# Mutating a minibinder against a DUF4143 domain-containing protein

The target is a DUF4143 domain-containing protein.

Target sequence: MDTGMINALGFSFSKNIGKLMENIVAVELLRQKSGSSSRPGIFYWKDHQHREVDFVIRKGTVVSQLIQVCYDINDPKTRERELKSLIRAKSEMGCSDLLVITWDRESVEEYKGNSIRFVPLWKWLQG

Starting binder sequence: RREAIRRLFDALLEEAEEAARSGDDEAFRAVAKYLDMLAKVSGESLSEVADRLRYRIEHGEFRGGPPALEWFERRLDELLAAQ

In silico complex, binder last:
Amino acid sequence: MDTGMINALGFSFSKNIGKLMENIVAVELLRQKSGSSSRPGIFYWKDHQHREVDFVIRKGTVVSQLIQVCYDINDPKTRERELKSLIRAKSEMGCSDLLVITWDRESVEEYKGNSIRFVPLWKWLQG
Amino acid sequence: RREAIRRLFDALLEEAEEAARSGDDEAFRAVAKYLDMLAKVSGESLSEVADRLRYRIEHGEFRGGPPALEWFERRLDELLAAQ
Repeated sequence: MDTGMINALGFSFSKNIGKLMENIVAVELLRQKSGSSSRPGIFYWKDHQHREVDFVIRKGTVVSQLIQVCYDINDPKTRERELKSLIRAKSEMGCSDLLVITWDRESVEEYKGNSIRFVPLWKWLQG
Repeated sequence: RREAIRRLFDALLEEAEEAARSGDDEAFRAVAKYLDMLAKVSGESLSEVADRLRYRIEHGEFRGGPPALEWFERRLDELLAAQ
């Protein structure tokens, strides 16, 4: 994957950083897939009501992780949109590993009875 | 992790050129955020990452003219002083 298109939009502060983050995560997931014997599937999810989850990780026939990438999860509208989409995807696919990759927020929070991990990009890249 | 560092540094260089060309403080805030993230990912201090950026700018990666370079380096100095 190439980050050049995202960086060409450097004037849109939030949008450009978010796209760069998504690209970095995508590249890292592809690297992990190439180094893994299971070769997990990496998908994008969107439903008919336009709820979106950035990355769906599938090992065999089982969805093993749902990942949102969000620069600023502290904005109430953004938070509501990202987390509702994540919960909807969980209910459709049966996955309990819910992750939000952020710029700097680190926490584990309950949202509508679901445990969601928030991990900063730099820390997620470590491991 | 080396791939992420490379991509972040490439983005940093692009943002630095754009900030200097536009003279836009909002664009420079993006530079500051990329510097911070890159320092965390690489394990370097902010000043160490800024020094690498400054080196690349001074040695031909920067396409802005002298006034744009001076503006950018002043902003960078201000950022480092405020840490």

All structures here are computer models, and every effect on binding is predicted from them rather than measured.

## Trial 1: Arg1→Met, Ala11→Leu, Val41→Ala

The starting design is the first baseline, the best design so far. Its N-terminal Arg1 and helix 1 residue Ala11 graze target Gln126 and Leu20, respectively, while Val41 in helix 2 rests against target Trp122 and Leu125.

Predicted affinity decreases, and the baseline stays. The variant has no reliable modelled placement, so the loss cannot be traced to particular contacts.

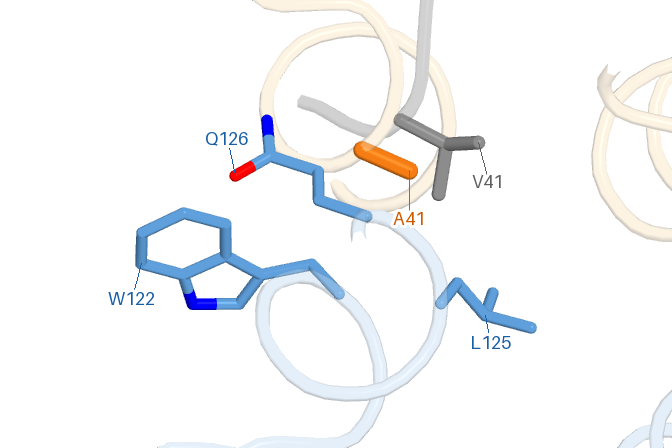
Val41→Ala near target Trp122, Leu125 and Gln126, with the old side chain gray, the new one orange and target residues blue. These views use one predicted model apiece and draw its polar contacts as dashes; the description keeps to bonds found in a majority of the models.

## Trial 2: Arg1→Lys, Glu3→Arg, Leu8→Tyr

Binder Arg1 brushes target Gln126. In helix 1, Glu3 just reaches target Val27 and Leu8 packs against target Ile24.

The variant is predicted to bind worse and is dropped. Its docking is uncertain, although a bulky, hydroxyl-bearing ring may fit poorly where leucine made an aliphatic contact.

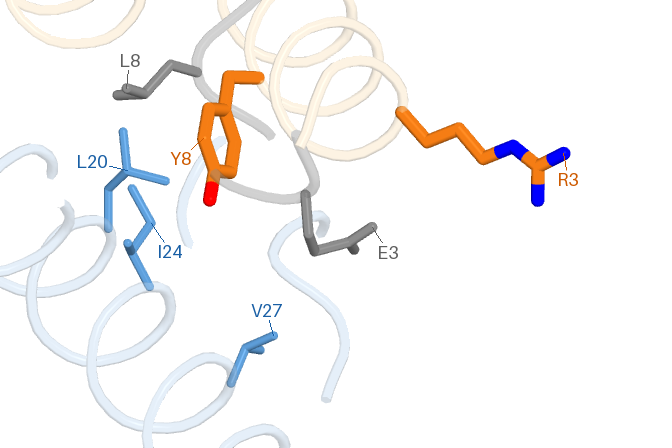
Leu8→Tyr and Glu3→Arg, overlaid on the baseline pose, with target Leu20, Ile24 and Val27.

## Trial 3: Arg1→Tyr, Glu3→Arg, Arg7→Tyr, Arg21→Glu

Binder Arg1 and Glu3 make only glancing contacts. Along helix 1, Arg7 lies against target Val27, and Arg21 has no steady partner.

The predicted effect is negative, leaving the baseline unchanged. With two charge reversals, two new rings and no dependable pose, the cause remains open.

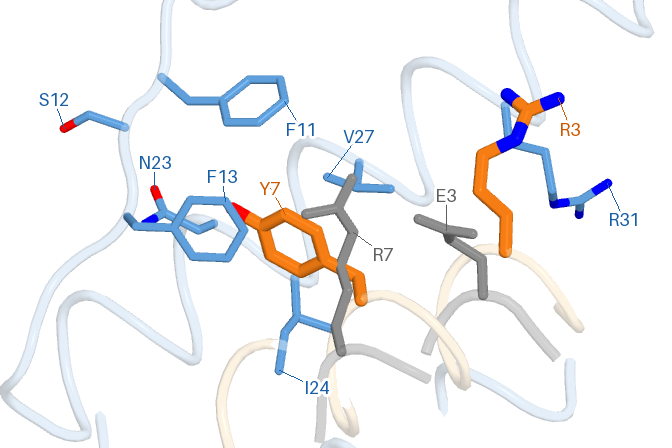
Arg7→Tyr and Glu3→Arg, with target residues including Asn23, Ile24, Val27 and Arg31.

## Trial 4: Ala11→Leu, Glu18→Trp, Glu26→Tyr

Binder Ala11 and Glu18, in helix 1, lightly touch target Leu20 and Phe11, respectively. Glu26 in helix 2 makes no lasting contact.

Predicted affinity decreases sharply, and the mutations are discarded. No convincing complex emerges, suggesting that hydrophobic bulk at marginal positions does not automatically make useful packing.

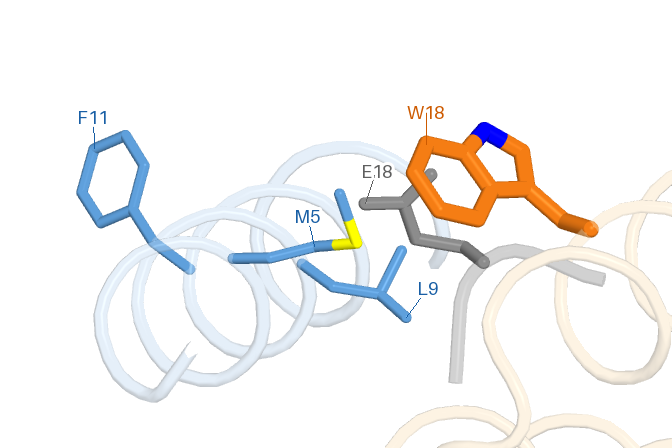
Glu18→Trp beside target Met5, Leu9 and Phe11.

## Trial 5: Arg7→Asn, Ala30→Glu, Lys33→Arg

Binder Arg7 packs on target Val27. In helix 2, Ala30 meets target Phe13, while Lys33 lies against target Ile17 and Trp103 and hydrogen-bonds to Tyr71.

This variant is predicted to bind much worse and is set aside. Its placement is unresolved, but a short amide and a carboxylate are plausibly poor partners for valine and phenylalanine.

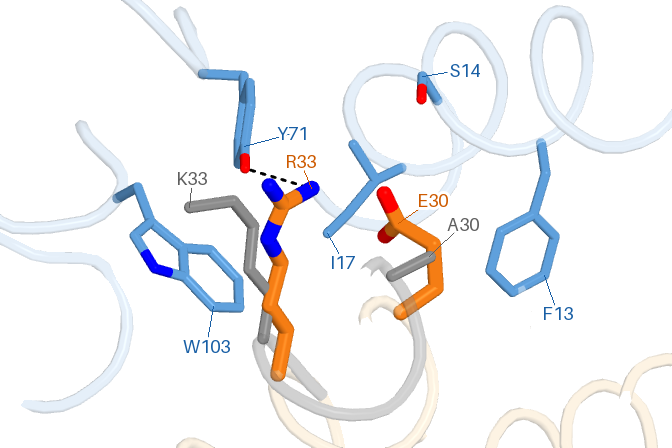
Lys33→Arg and Ala30→Glu, with target Phe13, Ile17, Tyr71 and Trp103.

## Trial 6: Ala4→Ser, Glu18→Ala, Met37→Lys

In binder helix 1, Ala4 contacts target Leu125 and Glu18 skims target Phe11. Met37 in helix 2 nestles among target Trp103, Leu121 and Trp122.

The predicted effect is negative, so the baseline holds. The model finds no trustworthy pose. Burying a lysine charge among these hydrophobic residues could be costly, though that mutation is not tested alone.

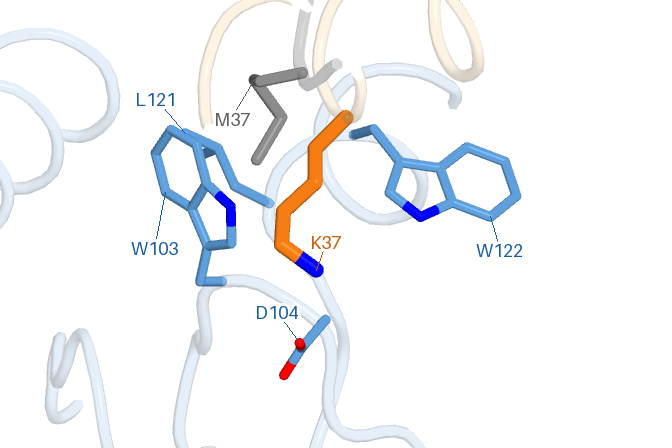
Met37→Lys, superimposed on the baseline pose, with target Trp103, Asp104, Leu121 and Trp122.

## Trial 7: Glu14→Asn, Glu18→Tyr, Arg29→Phe

Binder Glu14 in helix 1 and Arg29 in helix 2 have no steady target contacts, and Glu18 only grazes target Phe11.

A large decrease in predicted affinity rules the variant out. It cannot be placed reliably, and the sparse original contacts do not explain the loss.

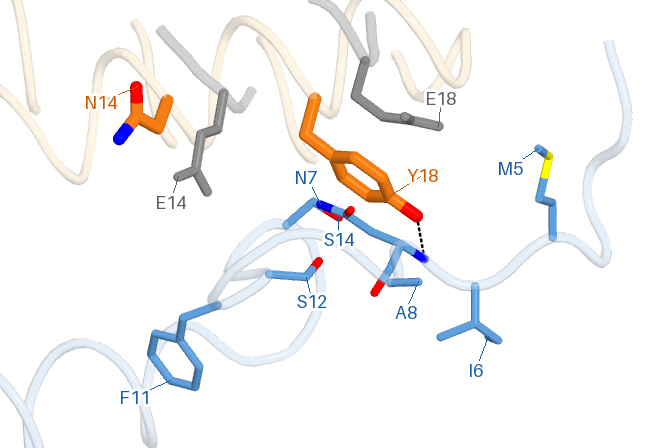
Glu18→Tyr and Glu14→Asn, with target residues including Met5, Asn7, Phe11 and Ser14.

## Trial 8: Lys33→Gln, Tyr34→Phe, Met37→Tyr, Val41→Ala

All four sites lie in binder helix 2. Lys33 and Tyr34 both contact target Ile17 and Trp103, with Lys33 also bonding to Tyr71 and Tyr34 reaching Leu20. Met37 packs on target Trp103, Leu121 and Trp122, and Val41 on Trp122 and Leu125.

Predicted affinity increases, and all four mutations enter the baseline. The binder shifts: Tyr37 packs against both target tryptophans and hydrogen-bonds to the backbone of Trp103, Leu121 and Trp122. Phe34 meets target Phe13 and Trp103, Ala41 keeps Trp122, and Gln33 has no steady contact. The backbone of binder Arg1 gains a hydrogen bond to target Glu28.

Tyrosine plausibly suits this site because its ring covers hydrophobic surface while its hydroxyl can engage the backbone. The credit nevertheless belongs to the set, which includes the Val41→Ala discarded in trial 1.

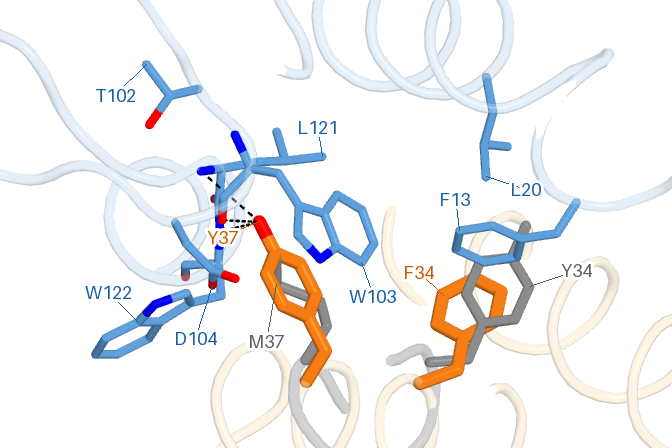
Met37→Tyr and Tyr34→Phe, with target residues including Phe13, Trp103, Leu121 and Trp122.

## Trial 9: Arg1→Lys, Glu3→Asp

Besides its backbone bond to target Glu28, binder Arg1 now packs on Leu125 and Gln126. Binder Glu3 rests on target Val27.

The pair is predicted to bind worse and is not kept. Lys1 retains only Gln126, and Asp3 loses steady contact. Both charges are conserved, so the likelier issue is side-chain shape and reach, together with the lost hydrogen bond.

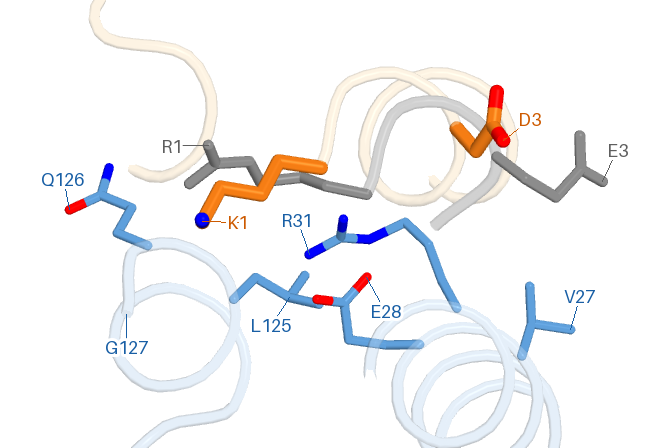
Arg1→Lys and Glu3→Asp, with target Val27, Glu28, Leu125 and Gln126.

## Trial 10: Ala4→Leu, Arg7→Tyr

Binder Ala4 and Arg7, a helical turn apart, contact target Leu125 and Val27, respectively.

The predicted effect is strongly negative, and the baseline stands. No clear binding arrangement is found. The added bulk may prevent helix 1 from lying close to the target.

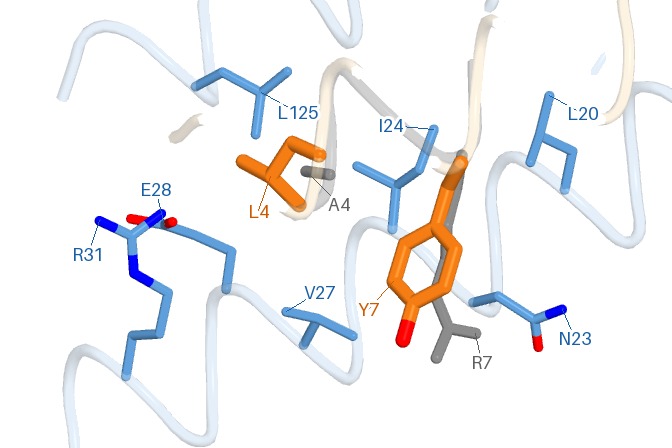
Ala4→Leu and Arg7→Tyr, with target residues including Ile24, Val27 and Leu125.

## Trial 11: Arg1→Lys, Glu3→Asp, Ala4→Leu, Lys40→Gln

Binder Arg1 contacts target Glu28, Leu125 and Gln126, Glu3 meets Val27, and Ala4 meets Leu125. In helix 2, Lys40 packs on target Trp122 and makes a backbone hydrogen bond with Gln126.

Predicted affinity decreases greatly, and the variant is rejected without a reliable pose. Ala4→Leu also featured in the previous loss, which hints at crowding without isolating it.

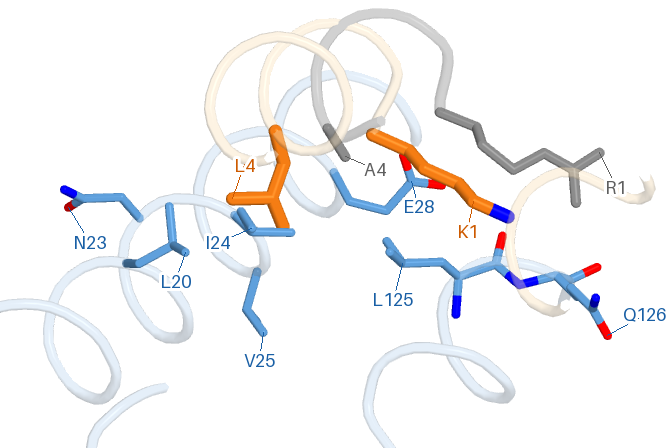
Ala4→Leu and Arg1→Lys, overlaid on the baseline pose, with target Ile24, Glu28, Leu125 and Gln126.

## Trial 12: Tyr37→Leu, Gly43→Thr

Binder Tyr37 joins tryptophan packing with hydrogen bonds to the target backbone. Gly43, in the loop after helix 2, brushes target Gln126.

The variant is predicted to bind far worse, so neither mutation is retained. Leu37 packs on target Trp103, Leu121 and Trp122 without the hydrogen bonds, and Thr43 has no steady partner. As the pose shifts, binder Gln33 reaches target Tyr71 and Trp103, and Phe34 reaches Leu20. These gains apparently fail to offset the lost bonds or the loss of a flexible loop glycine.

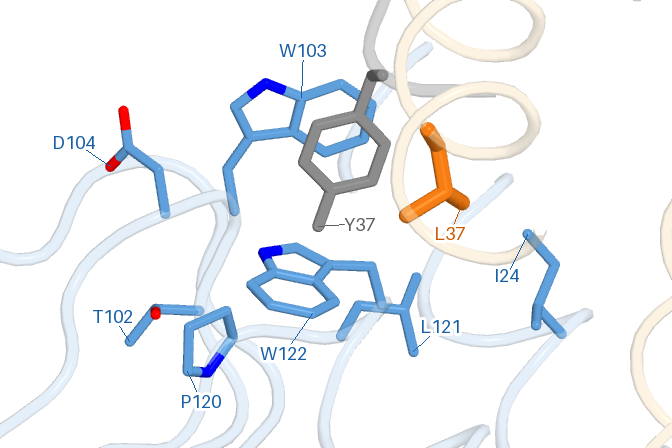
Tyr37→Leu among target residues including Trp103, Leu121 and Trp122.

## Trial 13: Glu3→Gln, Glu15→Asp, Glu26→Leu, Lys40→Glu

In binder helix 1, Glu3 packs on target Val27 and Glu15 on Phe13. In helix 2, Glu26 meets target Leu9, and Lys40 contacts Trp122 and Gln126.

The predicted effect is negative and large, and the baseline is unchanged. The pose is too uncertain to interpret, though shortening residues 15 and 40 could remove packing against aromatic rings.

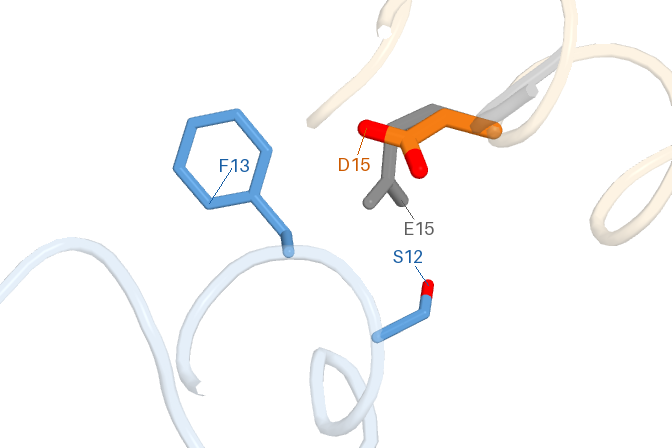
Glu15→Asp, superimposed on the baseline pose, beside target Ser12 and Phe13.

## Trial 14: Arg1→Val, Arg7→Leu

Binder Arg1 bonds through its backbone to target Glu28 and packs on Leu125 and Gln126. Binder Arg7 contacts target Val27.

This pair is predicted to bind better and becomes the baseline. Val1 keeps the backbone bond, which needs no charged side chain, and packs on target Glu28 and Leu125. Leu7 spans target Ile24 and Val27. Compact aliphatic side chains probably match these surfaces better than arginine, although the two contributions cannot be separated.

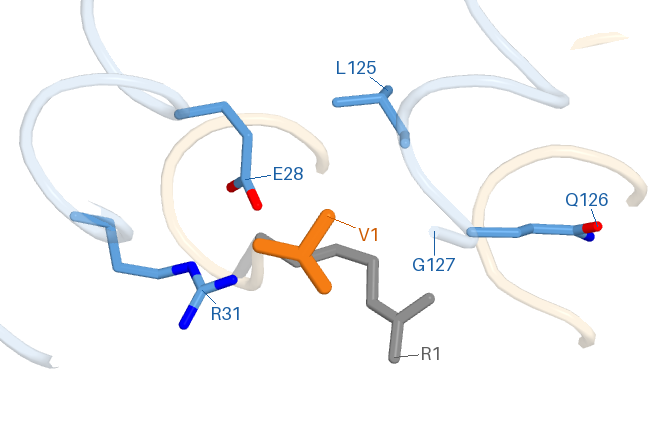
Arg1→Val near target Glu28, Arg31, Leu125 and Gln126.

## Trial 15: Val1→Arg, Leu7→Arg, Tyr37→Met, Ser47→Arg

Binder Val1 contacts target Glu28 and Leu125, Leu7 covers Ile24 and Val27, and Tyr37 engages the tryptophan site. Ser47 in helix 3 has no steady contact.

Predicted affinity decreases steeply, and the baseline is kept. Arg1 only skims the target, Arg7 loses Ile24, Met37 packs without hydrogen bonds, and Arg47 finds no partner. In the shifted pose, binder Phe34 gains target Leu20 while Ala4 loses Leu125. Restoring three starting residues probably undoes the earlier gains.

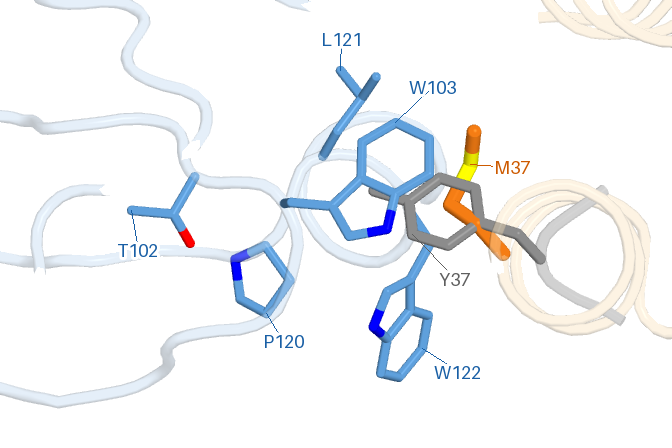
Tyr37→Met with target Trp103, Pro120, Leu121 and Trp122.

## Trial 16: Leu35→Ala, Leu38→Val, Pro67→Glu

Binder Leu35 and Leu38 lie in helix 2, and Pro67 in helix 4. None touches the target steadily.

The predicted effect is positive, and all three mutations are carried forward. The new residues also lack steady contacts, so the interface offers no direct explanation. Altered packing between the binder's own helices is one possibility.

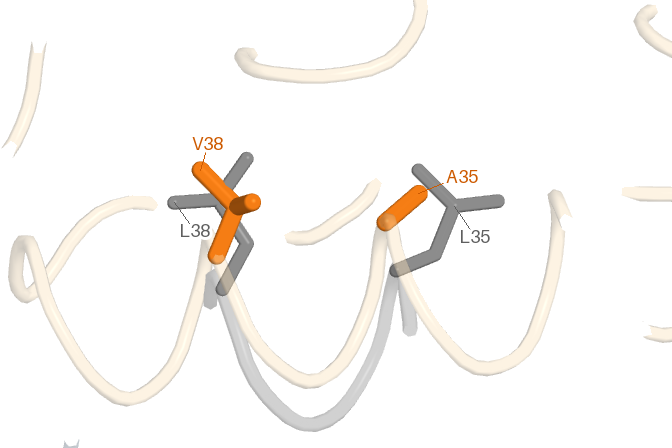
Leu35→Ala and Leu38→Val, with no target residue close enough to be drawn.

## Trial 17: Val1→Asp, Ala30→Trp, Tyr37→Leu

Binder Val1 contacts target Glu28 and Leu125, and Ala30 now sits against Gly10 and Phe11. Tyr37 packs on target Trp103 and Trp122 and bonds to their backbone.

Predicted affinity is essentially unchanged, and the baseline remains. Asp1 loses contact, Leu37 keeps only the packing, and Trp30 reaches target Tyr71 and Trp103. The pose shifts, and binder Phe34 leaves target Phe11. Binder Arg2 forms a salt bridge with target Glu28 but also lies against the like-charged Arg31. New contacts may balance the losses, suggesting that Tyr37 is not indispensable in every setting.

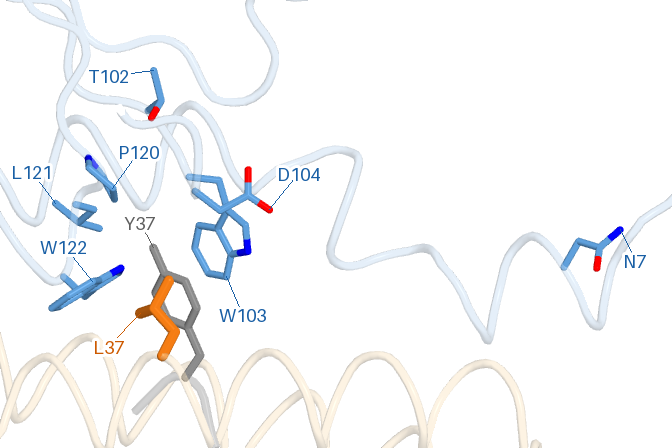
Tyr37→Leu with target residues including Thr102, Trp103, Leu121 and Trp122.

## What the target wants from a binder

The best design comes from trial 16 and includes the mutations of trials 8 and 14. It is predicted to bind far better than the start, with a confidently modelled interface.

Final binder sequence: VREAIRLLFDALLEEAEEAARSGDDEAFRAVAQFADYVAKASGESLSEVADRLRYRIEHGEFRGGPEALEWFERRLDELLAAQ

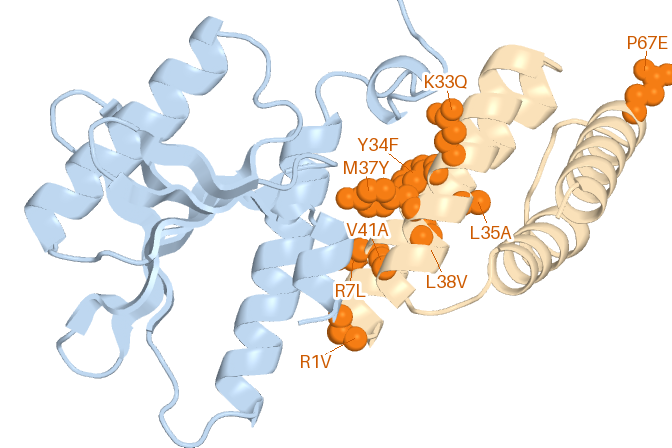
The whole final complex, with the target pale blue, the binder pale orange and side chains that differ from the start as orange spheres.

The predictions favor a largely hydrophobic interface secured by hydrogen bonds involving backbone groups. On binder helix 2, they favor Tyr37, whose ring and hydroxyl suit target Trp103 and Trp122, and an aromatic Phe34 against target Phe11, Phe13 and Trp103. Small alanines at 30 and 41 fit alongside, while the long Lys40 lies on target Trp122.

At the binder's N-terminal end, the favored residues are aliphatic: Val1 by target Glu28 and Leu125, Leu7 on Ile24 and Val27, Leu8 on Ile24 and Trp103, and Ala11 on Leu20. Binder Glu3 and Glu15 supply the reach to pack on target Val27 and Phe13.

Since mutations always come in groups, the cautions are tentative. The predictions disfavor extra bulk at binder positions 4, 8 and 11, aromatic rings at 7 and 18, shortening Glu3, Glu15 or Lys40, a charge at 37, and giving up Tyr37's hydrogen bonds without compensating contacts.